Student: How does a binder hold a site that combines exposed strand backbone, a greasy turn and scattered charges? The target is a DUF2147 domain-containing protein from Paracoccaceae, and the binder is a 94-residue minibinder.

Target: MKLKTAVAALIAALTSAAAATADPTGLWKTEANDEGSYLVVDIGPCADRLCGVIVDARDKAGISRESYENLGRQIITDMAPDGANKWDDGEIWAPDEDKTYSASMELNGDVLEVEGCLLVFCRGQNWTRAE

Starting binder: NPDNISVFKEKKRMSIETMLALTRQYLEKAKEEEDESVLEKVVEVLEDLLNPSPNVEFNYNESEMTEEKREEAEELLEEAEEALEEVREKNRRQ

Modelled complex:
Amino acid sequence: MKLKTAVAALIAALTSAAAATADPTGLWKTEANDEGSYLVVDIGPCADRLCGVIVDARDKAGISRESYENLGRQIITDMAPDGANKWDDGEIWAPDEDKTYSASMELNGDVLEVEGCLLVFCRGQNWTRAE
Amino acid sequence: NPDNISVFKEKKRMSIETMLALTRQYLEKAKEEEDESVLEKVVEVLEDLLNPSPNVEFNYNESEMTEEKREEAEELLEEAEEALEEVREKNRRQ
């Protein structure tokens, strides 16, 4: 009888992870206003940058409004990569003010920190993934 | 009011005194450089400070906006509006 040679193949988990890049694309909920209402923004590629479009407006119960005058409007324009989890050099349009700010974003886990600036005076929100 | 869905809240804490000092610096530089764009932004900052919309808040304590600070902001706004008008007139002539 021939001797059986057991070859134990250890498949070591490859730890050569490429540096993970954050992915800011997808559906995002803005922070709610005092009545609990918020927007849903679809962030996706526009050429070699990122843009965002208003795709829904919801009440505090998460029910879509029957109409919202700014549905389909572009709210984030031309965000450029600025590192692994940051984007800059874009614009954000504030629908309630009808004003456009210089914009930047930073993705930390499932929170997208969105900032708009007028000169060095900045405001912002923390957006969360929809659903 | 569902039409008042804002995309901004206060993000950076800054005293009213610091905001006014920085705004004055921008105004002075924009007047010297005849920079219409910066003058427009100075006017917008001061208008927002004096008459904030329901969905826009500045990052300072409400008690900091004394009558004295409000008067200072109003004087800066008048100066900025006058400077902006003068620069716009010069730019049209060129």

Tutor: Backbone needs hydrogen-bond partners, while hydrophobic side chains need cover from water. The binder's N-terminal loop runs beside the target strand around G124, and two helices meet the target's L118, L119, V120 and F121. All structures and binding effects here are model predictions, so experiments might disagree. Each trial mutates the template, the best design so far.

Student: What does M14Y do? The binder's loop residue M14 rests against target F121.

Tutor: It is predicted to be beneficial and enters the template. Y14 also meets F121, and the gain may come from pairing two aromatic rings.

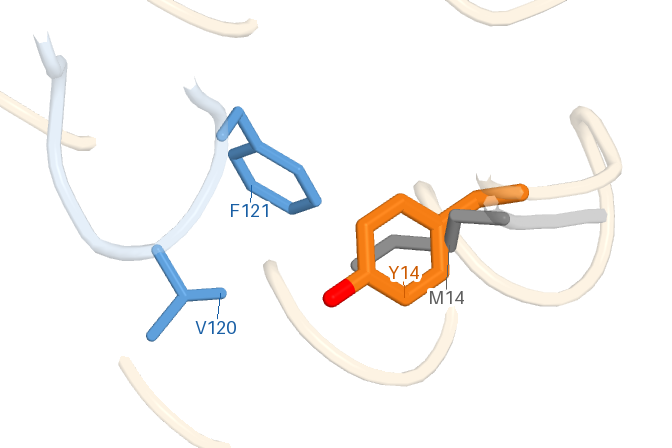
M14Y beside target V120 and F121, with the old side chain gray, the new one orange and target residues blue. Throughout, dashed lines are the polar contacts of just the one model drawn; some don't hold up in repeat predictions, and the text doesn't count them.

Student: What about V7Q with Y26F? Loop residue V7 touches target I75, A94 and P95, and its backbone bonds to Q125. Y26, in helix 1, covers target L119 and V120.

Tutor: The pair is predicted to be beneficial, and both are kept. Q7 turns to target N33 and hydrogen-bonds to D34, while F26 covers the same hydrophobic residues. Binder K11 also gains a backbone bond with target C122. Either mutation could be responsible.

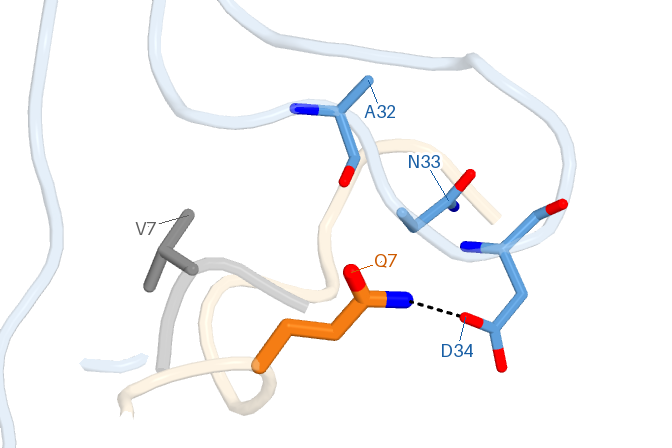
V7Q near target A32, N33 and D34, with the old binder overlaid on the new pose.

Student: And Q7H, replacing the glutamine that meets target N33 and D34?

Tutor: The prediction is neutral, so Q7 stays. H7 still touches N33 and trades the D34 bond for a backbone bond to target Q125, perhaps an even exchange.

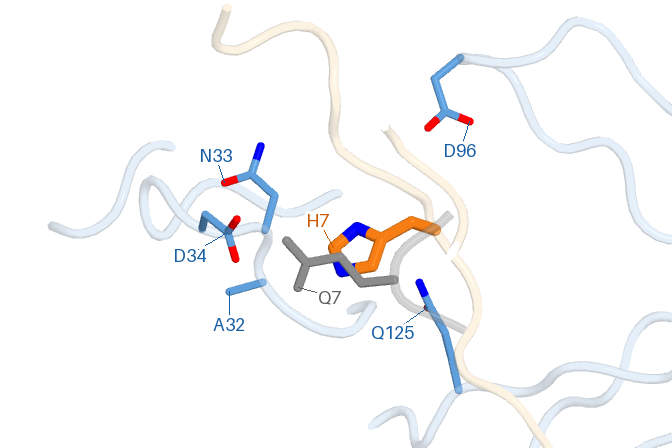
Q7H with target N33, D34 and Q125.

Student: Loop residue D3 lies against target Y68. How does D3A fare?

Tutor: It is predicted to be neutral and is not kept. A3 contacts target S37, Y38 and L39, with a backbone bond to Y68. The carboxylate seems dispensable.

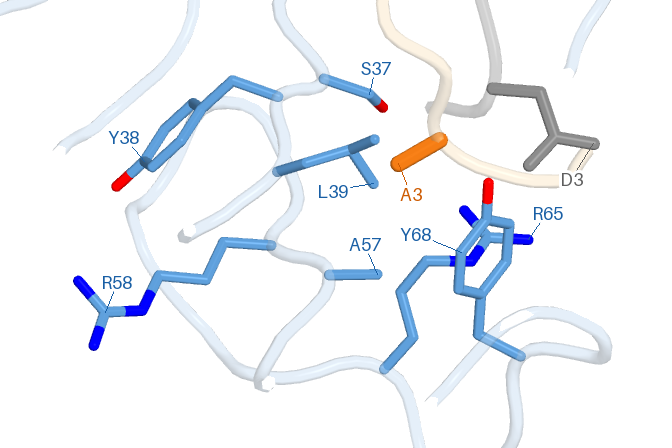
D3A among target S37, Y38, L39 and Y68.

Student: What about F8T? This loop ring sits among target I92, R123, G124 and Q125.

Tutor: That is predicted to be deleterious. T8 only grazes the target, and binder K11 loses its backbone bond with target C122. Threonine is probably too small to fill the space and steady the loop.

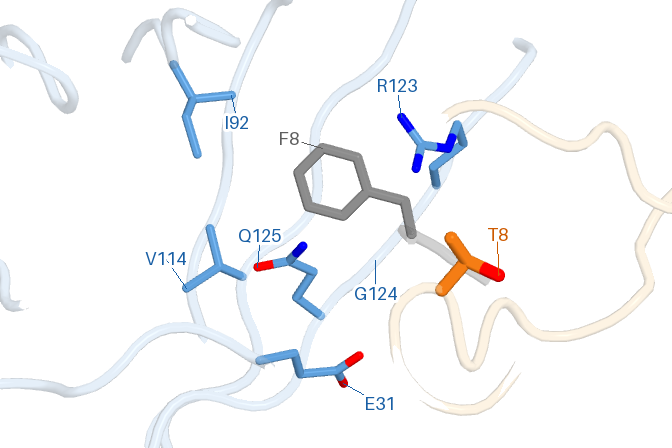
F8T with target I92, R123, G124 and Q125.

Student: F26W changes the ring covering target L119 and V120. What follows?

Tutor: A deleterious effect is predicted, so F26 remains. W26 touches the same residues, and the contacts do not explain the drop. The larger ring may fit less comfortably.

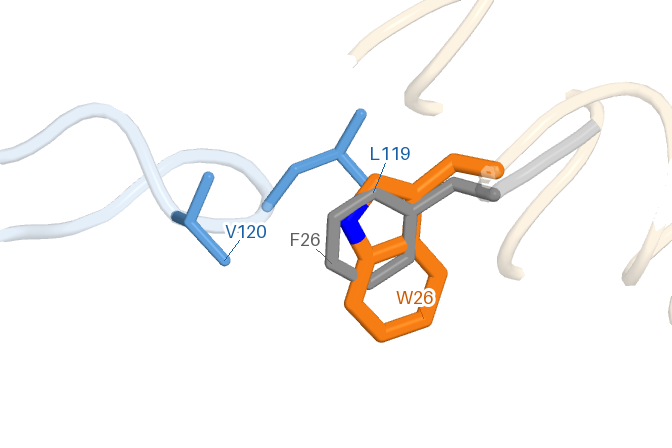
F26W beside target L119 and V120.

Student: Suppose F8L comes with K9T. F8 contacts target I92 and the strand around G124, while its loop neighbor K9 pairs backbones with G124.

Tutor: Together they are predicted to be deleterious. L8 finds no lasting contact, T9 merely brushes target E115, and the backbone bonds to G124 and C122 disappear. Losing the ring is a plausible cause, given F8T, but K9T may contribute.

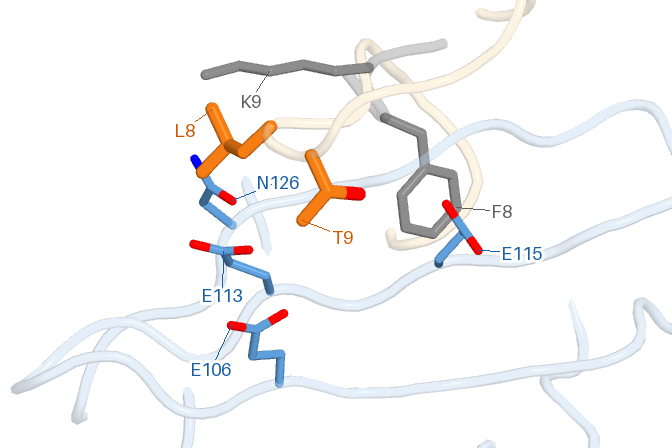
F8L and K9T near target E113, E115 and N126, with the old binder overlaid on the new pose.

Student: What does K9H do alone, at that backbone pairing with target G124?

Tutor: It comes out neutral in the prediction, and K9 stays. H9 preserves the pairing and adds a hydrogen bond to target E31, suggesting that the backbone matters more here than lysine's charge.

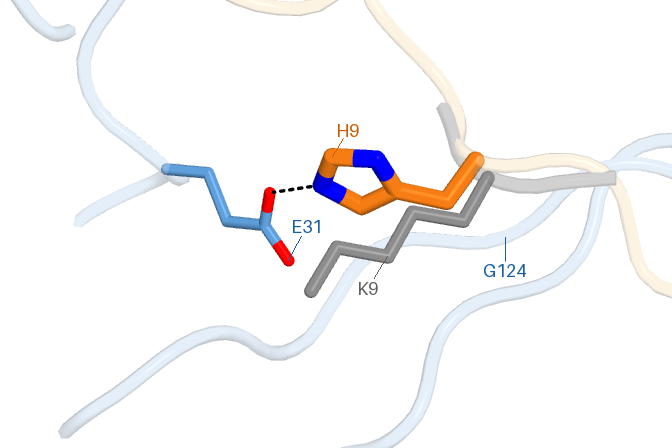
K9H with target E31 and G124.

Student: And S6R with K9L? In the loop, S6 hydrogen-bonds to target D96, and K9 pairs with G124.

Tutor: This combination is predicted to be deleterious. The binder shifts, R6 has no stable partner, and L9 touches G124 without the backbone bond. Losing those bonds may misalign the loop, though the two effects cannot be separated.

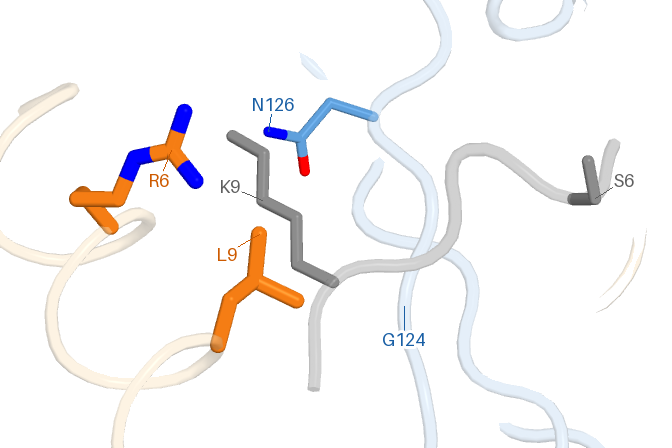
S6R and K9L near target G124 and N126, with the old binder overlaid on the new pose.

Student: M19, in helix 1, leans on target F121. What happens with M19I?

Tutor: The mutation is predicted to be deleterious. I19 still reaches F121, so the contacts offer no explanation. Flexible methionine may follow the ring better than a branched side chain does.

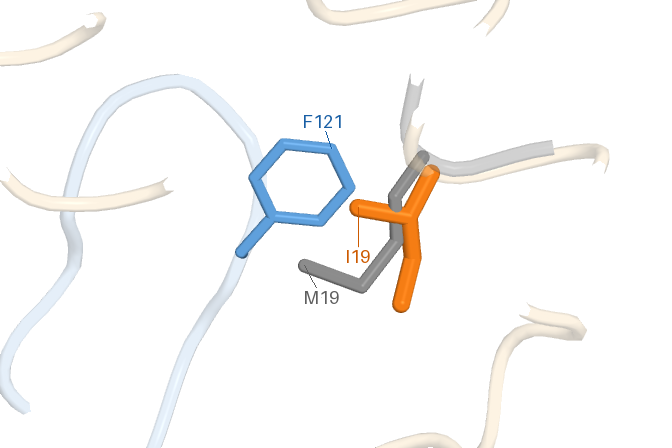
M19I beside target F121.

Student: How about T23M with F26L in that helix? T23 grazes target F121, and F26 covers L119 and V120.

Tutor: They are predicted to be strongly deleterious. No reliable bound arrangement emerges, so new contacts cannot be described. Crowding at position 23 or reduced cover at 26 could be responsible.

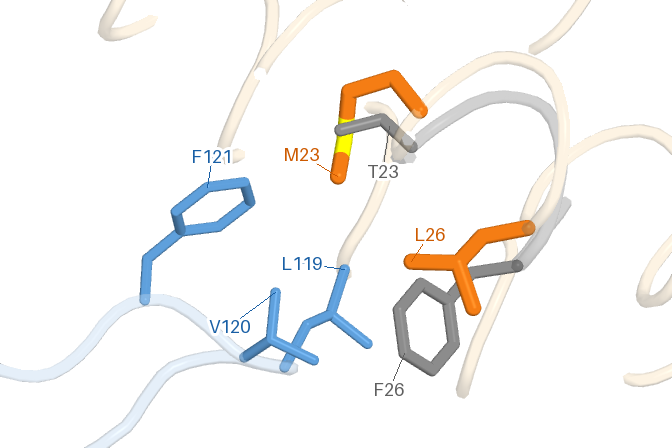
T23M and F26L with target L119, V120 and F121.

Student: And L22G with F26V? L22, also in helix 1, contacts target F121, beside the patch under F26.

Tutor: The predicted effect is strongly deleterious, with no dependable placement of the binder. Both mutations remove hydrophobic bulk, and glycine may also loosen the helix.

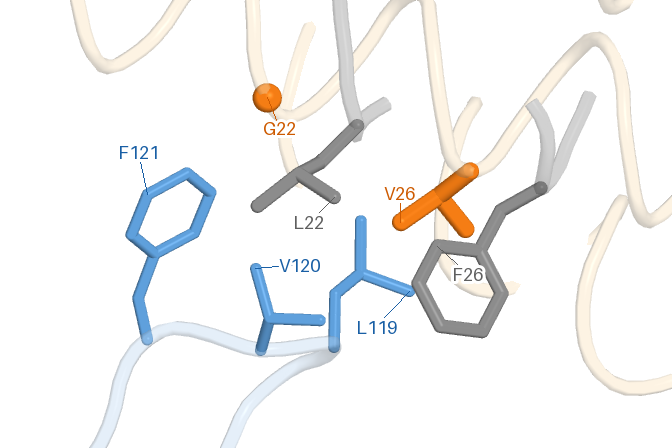
L22G and F26V with target L119, V120 and F121.

Student: What of K9E with F26K, changing the residues at target G124 and at L119 and V120?

Tutor: This pair too is predicted to be strongly deleterious, leaving the binding geometry uncertain. Lysine probably suits the hydrophobic patch poorly, and glutamate might repel target E31, but neither is tested alone.

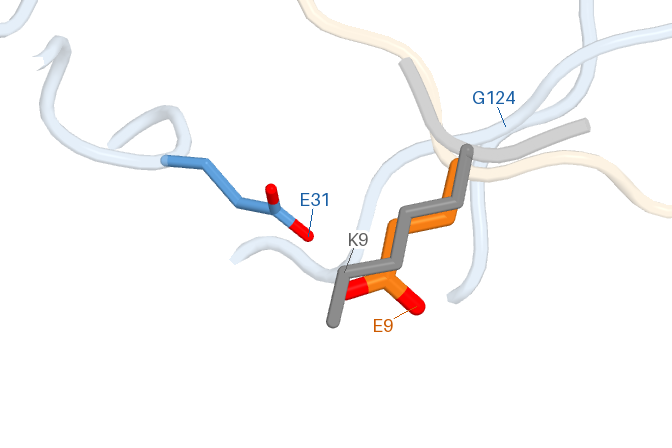
K9E near target E31 and G124.

Student: Loop residue E10 lies against target R123 and forms a salt bridge with it. What does E10P do?

Tutor: It is predicted to be strongly beneficial and joins the template. P10 only brushes target C122 and R123, but binder F8 and E57 gain backbone hydrogen bonds to R123, and binder N59 bonds to the backbone of C122. Proline restricts its own backbone, so it may hold the loop in a shape that suits this strand.

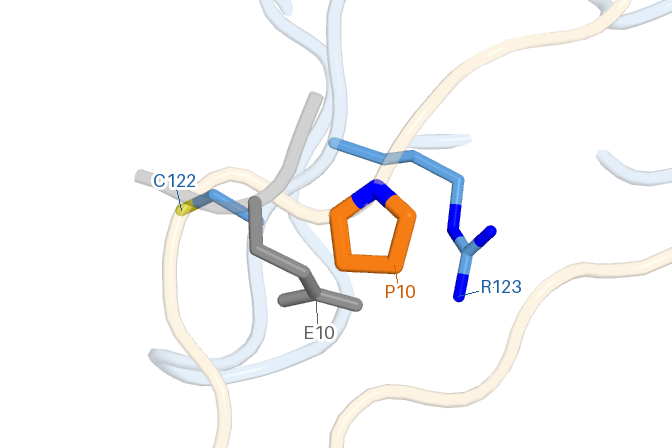
E10P beside target C122 and R123.

Student: D48, in helix 2, forms a salt bridge with target K99. What does D48L do?

Tutor: It is predicted to be deleterious, so D48 stays. L48 scarcely reaches target L118, and binder E44 also loses its bridge to K99. Leucine apparently offers too little packing to replace those charge pairs.

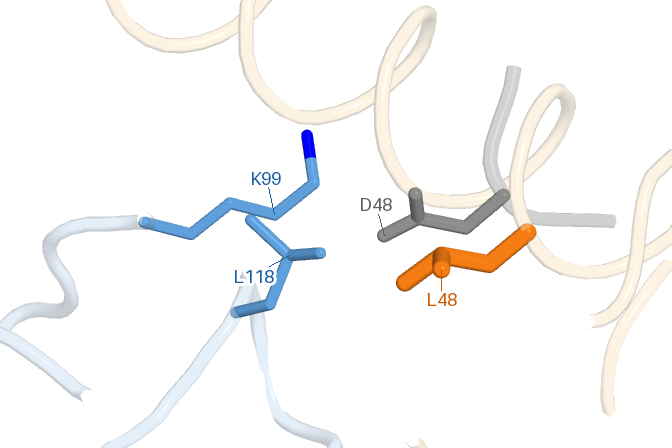
D48L with target K99 and L118.

Student: And K11Q? Loop residue K11 touches target E115, C122 and R123, pairing backbones with C122.

Tutor: A neutral effect is predicted, and the template is unchanged. Q11 retains all those contacts, which suggests they do not require a positive charge.

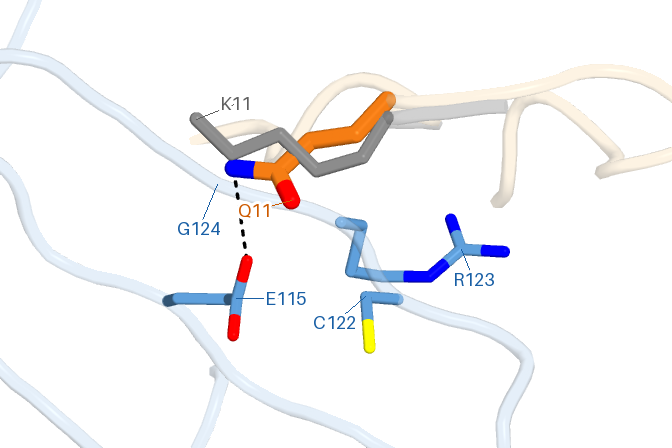
K11Q among target E115, C122 and R123.

Student: What about F8N? In this template, the ring contacts target I92, A94, R123, G124 and Q125.

Tutor: That is predicted to be strongly deleterious. N8 stays by the strand and hydrogen-bonds to Q125, but loses I92 and A94. Binder I5 also leaves target S37 and Y38. A small polar group seemingly cannot replace the ring's hydrophobic reach.

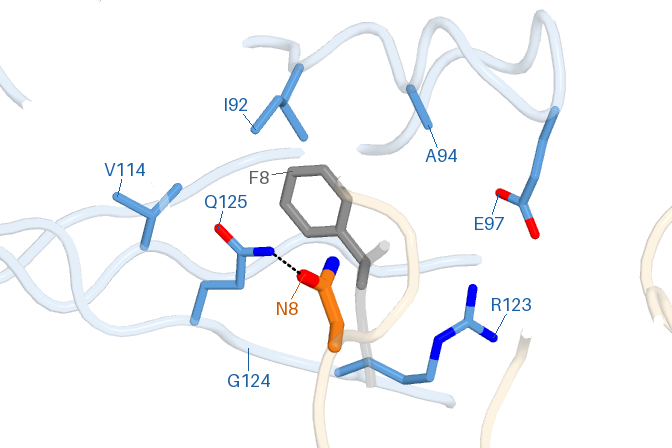
F8N with target I92, A94, R123, G124 and Q125.

Student: Which design ranks best overall?

Tutor: The template carrying V7Q, E10P, M14Y and Y26F, which is predicted to be far better than the start: NPDNISQFKPKKRYSIETMLALTRQFLEKAKEEEDESVLEKVVEVLEDLLNPSPNVEFNYNESEMTEEKREEAEELLEEAEEALEEVREKNRRQ

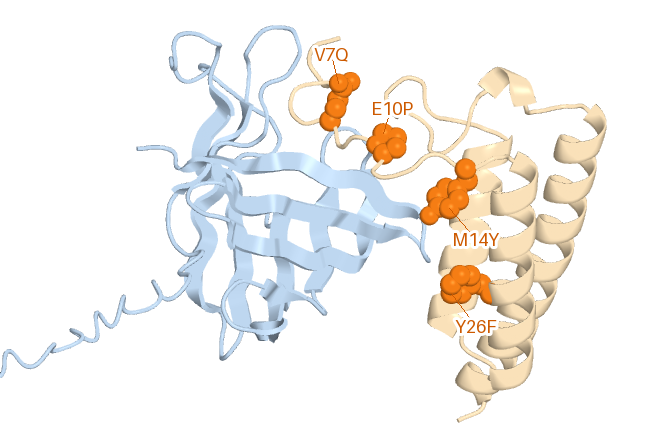
The whole final complex, with the target pale blue, the binder pale orange and side chains that differ from the start as orange spheres.

Student: So what does this target want from a binder?

Tutor: The predictions favor a loop that pairs backbones with target G124 and C122 through binder positions 9 and 11, with proline between them and phenylalanine at 8 reaching target I92 and A94. They also favor hydrophobic cover for the target's turn: binder Y14, M19 and L22 around F121, and F26 over L119 and V120. An acidic side chain at binder position 48 suits target K99.

Binder positions 3, 7, 9 and 11 tolerate the single substitutions tried on their own. The predictions argue against small polar residues at 8, isoleucine at 19, tryptophan at 26 and leucine at 48. They also disfavor combinations that disrupt the backbone pairing or remove the ring at 26.